# Designing a minibinder for ribosomal protein uL18

The target is large ribosomal subunit protein uL18 from Spirochaetota.

Target sequence: MDKKKEKLFRRKSKIRSKISGSAEKPRLTVYKSQRYIYAQIINDQDGKTICSAYTGELVSADEKKNTKSFKNIDYAVKLGKLIADKALKNNIQNIVFDRNGKIYHGRIKSLAEAARQNGLKF

Starting binder sequence: DDEDEEEELEDLFEIFKQNFRDHKRRGFSKETIIESFKKEHAGILAANPNSREFERELERFVEEQ

Folding the sequences together gives this model.
Amino acid sequence: MDKKKEKLFRRKSKIRSKISGSAEKPRLTVYKSQRYIYAQIINDQDGKTICSAYTGELVSADEKKNTKSFKNIDYAVKLGKLIADKALKNNIQNIVFDRNGKIYHGRIKSLAEAARQNGLKF
Amino acid sequence: DDEDEEEELEDLFEIFKQNFRDHKRRGFSKETIIESFKKEHAGILAANPNSREFERELERFVEEQ
């Protein structure tokens, strides 16, 4: 367990070191957990997260109790729109998309396309 | 119920570790990384009863690095 987690971490770190965001073109990264999808827009030059969102923001407390997960394609689309809105409020239109080692497919693709449709350029 | 709230904090801890490692390599201060992270996730942290312990765990992780 511990060695597998450590090896995966080192591999992910190497990949991320090739993708870097700036203040002018920050990095949009996606993290998928068992229940949620998370998006962050990060200025790697300053070591700061500019804005973030996750699919839990799209639902009420009651819905959280009654549903197992919030990470299907519909939620990915809504999250893409939400993170794009937050980015635009921070005067960010240009980003570098970071797949976080995942394949550009399914939910990751749906999130990215929705963000692009909602005003982000990448 | 309580498991849902723990899962959100576990997710945030994994996200923090990735961000910290990326930015530590670039020489950014521990305080800047922690402050930015707490600010951006304030909503999840405010809604979770275990947030003080979580923040202590962030500090411990940073000190061990």

All structures and outcomes here are predictions from models, untested by experiment.

## D11I

What does D11I do in the binder's first helix? It is predicted to be harmful. Asp11 hydrogen-bonds to target Ser33 and Tyr38, which isoleucine's side chain cannot do, and the variant has no reliable placement on the target. The starting sequence remains the working design.

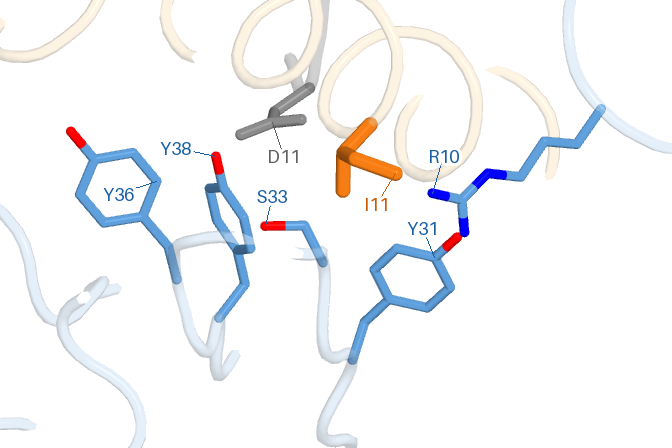
D11I near target Ser33 and Tyr38, with the old side chain gray, the new one orange and target residues blue. Only one of the repeated predictions is pictured each time, with dashes for its possible hydrogen bonds; the discussion ignores those that don't recur across predictions.

## N19I

How does N19I, farther along that helix, fare? It ranks higher and becomes the working design. Asn19 hydrogen-bonds to target Gln40, whereas isoleucine rests against both Gln40 and Tyr31, probably benefiting from the aromatic surface. The binder also shifts, letting its Asp11 bond to the backbone of target Gln34 and Arg35.

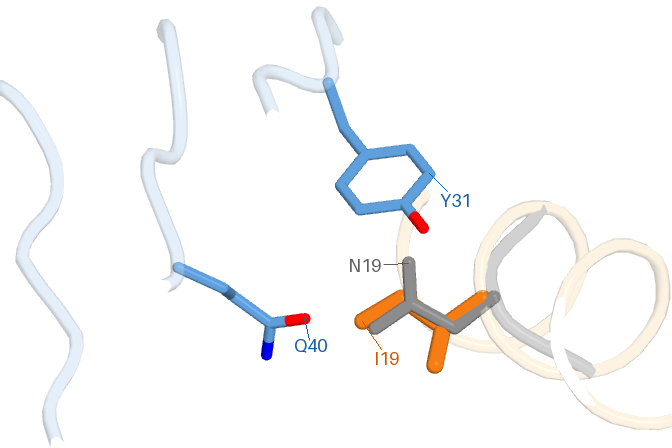
N19I beside target Tyr31 and Gln40, with the old binder overlaid on the new pose.

## D11N+E14P

What follows from D11N+E14P? The pair ranks far lower and is dropped. Asp11 and Glu14 both hydrogen-bond to the target's Ser33–Arg35 loop, and the variant finds no dependable pose. Proline disrupts helices, making it a likely cause, but this design cannot separate the changes.

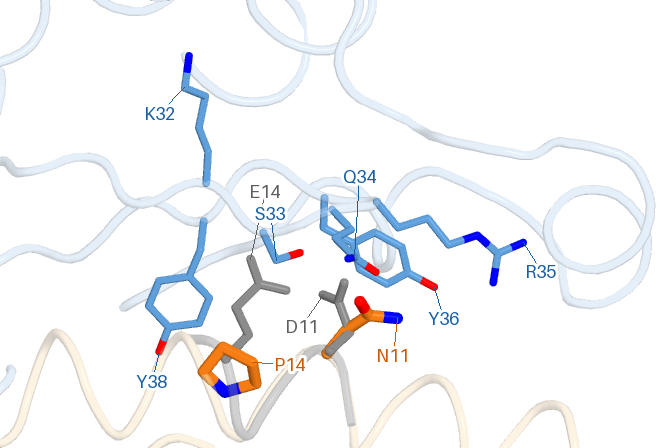
D11N+E14P beside target Ser33, Gln34 and Arg35.

## E8P+R26V

How does the first helix respond to E8P+R26V? The combination is computed to be unfavorable and is discarded. Glu8 loses its salt bridge to target Arg35 and hydrogen bond to Tyr36, while Arg26 loses salt bridges to target Asp44 and Asp98. The uncharged replacements only graze the target, and either could be responsible.

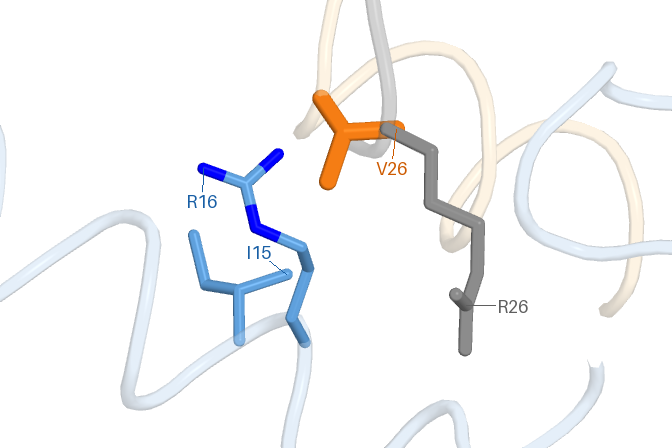
R26V near target Ile15 and Arg16, with the old binder overlaid on the new pose.

## D22L

What is the effect of D22L? It is predicted to weaken binding greatly and is not kept. Asp22, in the first helix, pairs with target Arg27. Leucine cannot balance that positive charge, which may explain why no convincing complex emerges.

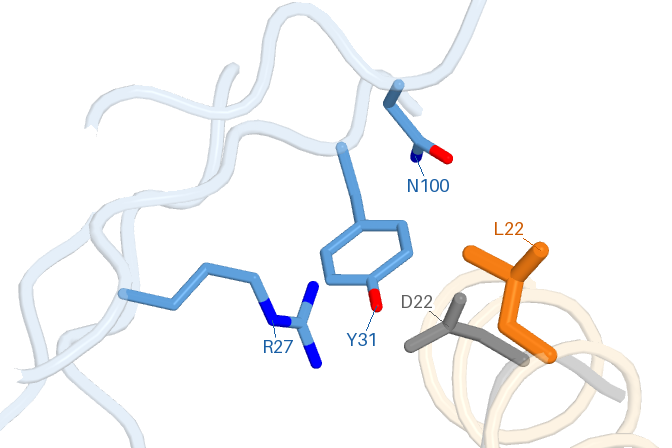
D22L near target Arg27, with the variant overlaid on the earlier pose.

## I44W

How does I44W in the second helix compare? It ranks about level, so Ile44 stays. Both side chains lie against target Tyr54, and tryptophan adds a hydrogen bond to it. Gains and losses elsewhere, especially around target Tyr38, may even out the result.

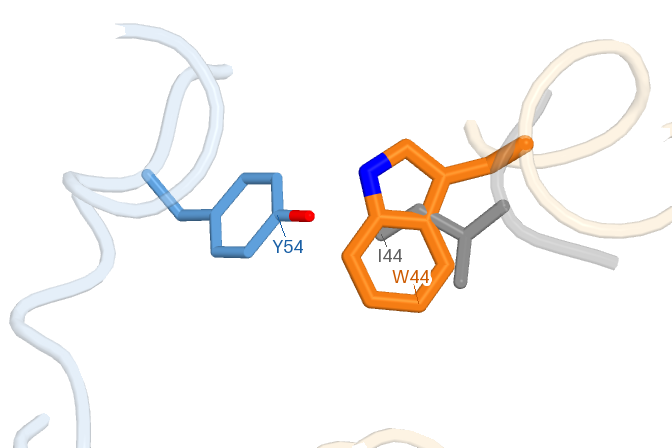
I44W beside target Tyr54.

## I44R

And I44R at the same position? It is predicted to be helpful and joins the working design. Arginine preserves the packing against target Tyr54 and hydrogen-bonds to both Tyr54 and Tyr38. A long, flexible chain with a polar tip seems suited to reaching both hydroxyls.

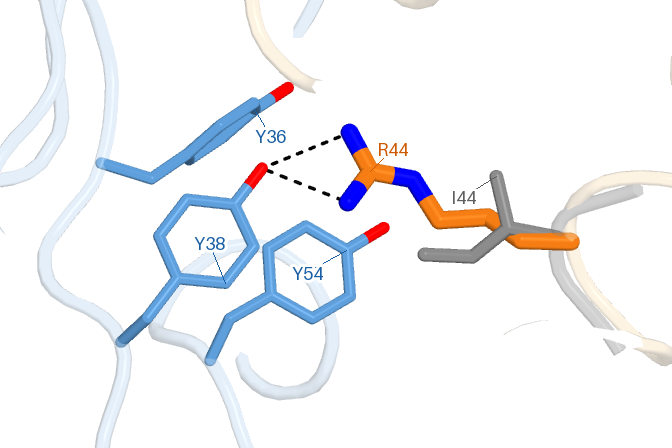
I44R with target Tyr36, Tyr38 and Tyr54.

## D4L+S36N

What comes of D4L+S36N, one change in each helix? Together they are computed to be favorable, and both are carried forward. The original residues make only glancing contact. Leu4 now nestles against target Lys64 and Lys65, whose long carbon chains offer nonpolar surface. Asn36 reaches the backbone of target Gly47 with a hydrogen bond and leans on Lys48. Their separate contributions are unknown.

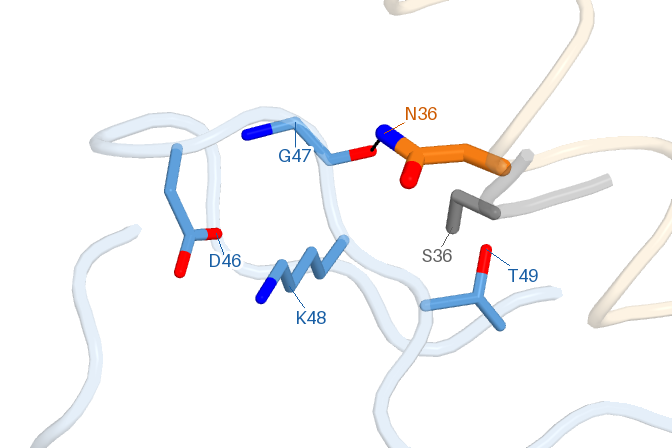
S36N beside target Gly47, Lys48 and Thr49.

## F16E

What happens with F16E in the first helix? The design ranks much lower, so Phe16 stays. Neither residue touches the target consistently, so direct contacts do not explain this. Phenylalanine may support the binder's own core, where a charge would be costly. Binder Asp11 also loses its bond to target Tyr38.

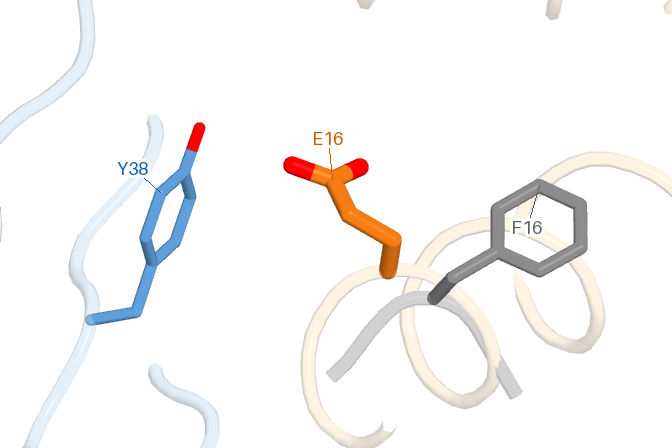
F16E with target Tyr38.

## D11E+R44L

How does D11E+R44L fare? It is predicted to be harmful and is set aside. The longer Glu11 keeps the bonds to the target's Ser33–Arg35 loop but misses Tyr38. Leu44 has no lasting contact where arginine bonds to target Tyr38 and Tyr54. Either loss could matter.

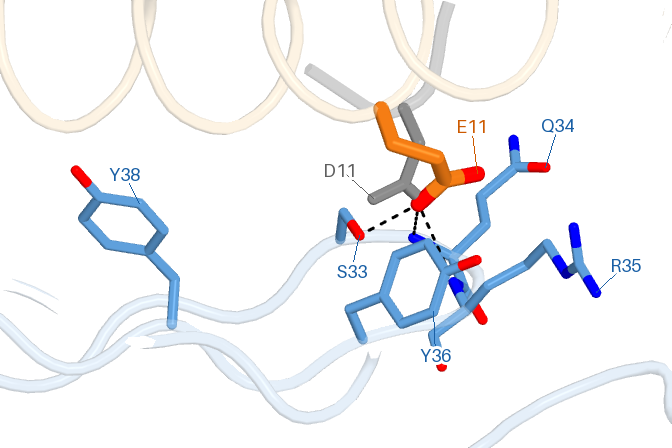
D11E among target Ser33, Gln34, Arg35, Tyr36 and Tyr38.

## R44Y

What about R44Y alone? It ranks lower, and Arg44 is retained. Tyrosine can form hydrogen bonds, yet here it keeps none of arginine's steady contacts with target Tyr38 and Tyr54. Its rigid ring probably cannot place a polar group where arginine does.

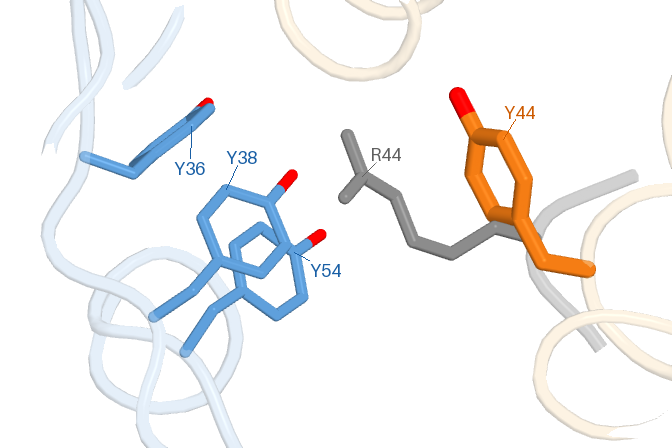
R44Y with target Tyr36, Tyr38 and Tyr54.

## E8R

What does the charge reversal E8R do? It is predicted to weaken binding, so Glu8 remains. Glutamate forms salt bridges with target Arg35 and Lys64 and a hydrogen bond with Tyr36. Arginine gives these up and brings positive charge near Lys64, suggesting that this patch prefers an acid.

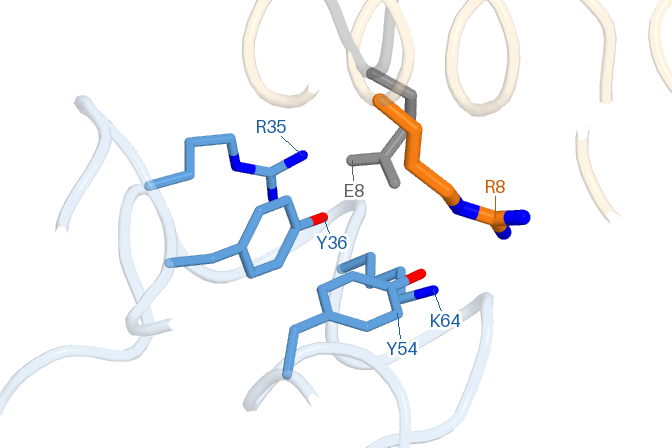
E8R among target Arg35, Tyr36 and Lys64.

## E7G

How does the neighboring change E7G turn out? It is predicted to be harmless but brings no gain and is not adopted. Glycine loses Glu7's salt bridge to target Arg35. That bridge appears dispensable, perhaps because binder Glu8 also pairs with Arg35.

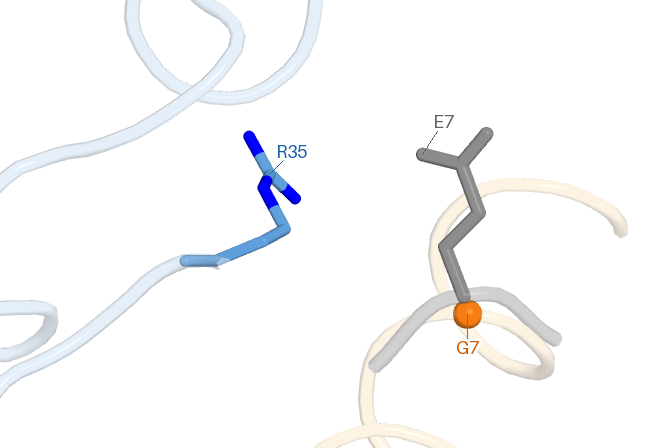
E7G beside target Arg35.

## E6R+D11N+N50Y

Where does E6R+D11N+N50Y rank? It ranks higher, and all three changes enter the working design. Asn11 retains hydrogen bonds to target Ser33 and the Gln34 and Arg35 backbone, though not to Tyr38. Positions 6, in the first helix, and 50, in a loop, have no persistent target contact before or after. The contacts offer no clear reason for the gain.

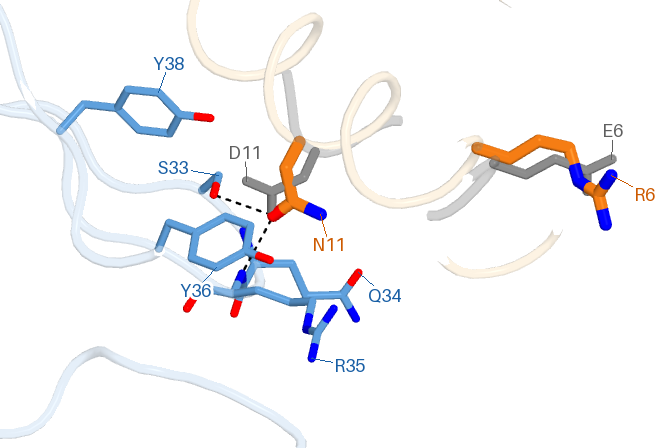
D11N and E6R with target Ser33, Gln34, Arg35 and Tyr36.

## N11D

What does the reversal N11D reveal? Its computed effect is about neutral, and Asn11 stays. Aspartate makes the same hydrogen bonds to the target loop, so short, polar geometry seems to matter more than charge. This suggests that the preceding gain involves E6R, N50Y or both, and that proline is the main problem in D11N+E14P.

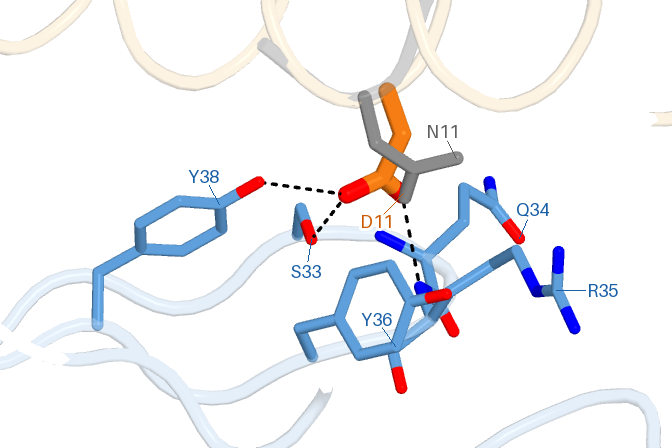
N11D with target Ser33, Gln34, Arg35 and Tyr36.

## L12V+E14H+Q18R

How does the first helix take L12V+E14H+Q18R? The set is computed to be strongly unfavorable and is dropped. The shorter Val12 loses leucine's contact with target Tyr38. His14 bonds through its backbone to target Tyr31, giving up glutamate's bond to the Gln34 backbone. Arg18 still lies against target Tyr31 but lacks glutamine's bond to the Lys32 backbone. The whole binder shifts, and no single change can be blamed.

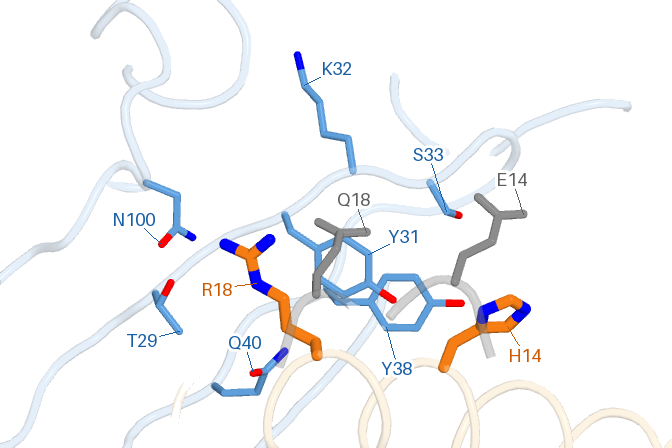
Q18R and E14H near target Tyr31, Lys32 and Ser33.

## E7K+Q18H+N36M

What results from E7K+Q18H+N36M? It ranks far lower, leaving the working design unchanged. No trustworthy pose is found. Lys7 reverses the charge that pairs with target Arg35. His18 replaces a glutamine bonded to the target's Lys32 backbone, and Met36 lacks the amide that bonds to its Asp46 and Gly47 backbone. Any of these could contribute.

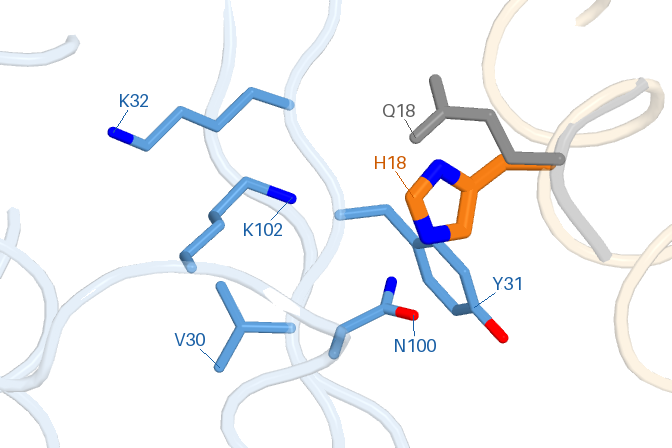
Q18H near target Tyr31 and Lys32, with the variant overlaid on the earlier pose.

## The resulting binder

The best design carries D4L+E6R+D11N+N19I+S36N+I44R+N50Y. It ranks far above the start, and its interface is predicted with confidence.

Final sequence: DDELEREELENLFEIFKQIFRDHKRRGFSKETIIENFKKEHAGRLAANPYSREFERELERFVEEQ

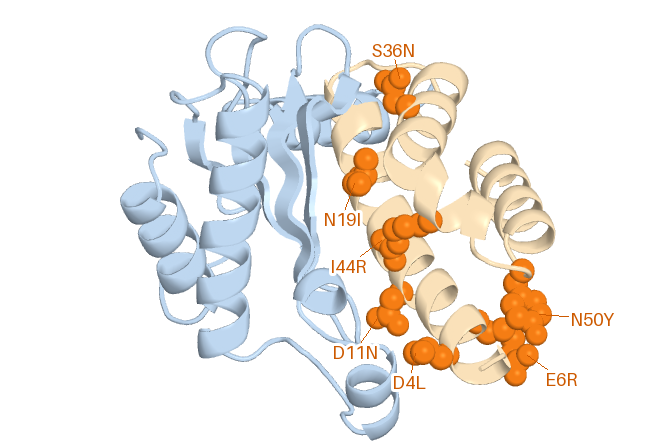
The final complex, with the target pale blue, the binder pale orange and side chains that differ from the start as orange spheres.

## What this target wants

Along the binder's first helix, the predictions favor acids at 8 and 22, facing target Lys64 and Arg27, and aspartate or asparagine at 11 for the target's Ser33–Arg35 loop. Nonpolar Ile19, together with Leu12 and Ile15, covers target Tyr31 and Tyr38. In the second helix, arginine is the preferred residue tried at 44, reaching target Tyr38 and Tyr54.

Leu4 against target Lys64 and Asn36 against the target's Asp46–Lys48 stretch are supported only as a pair. Binder Glu14, Gln18 and Arg26 supply polar contacts that seem worth keeping, though none is changed alone. Binder Phe28 and Glu40 also line the interface but are never varied.

The predictions disfavor positive charge at binder position 8, nonpolar replacements at 11 or 22, tyrosine at 44 and probably proline within the first helix. They also favor keeping binder Phe16, even though it makes no steady contact with the target.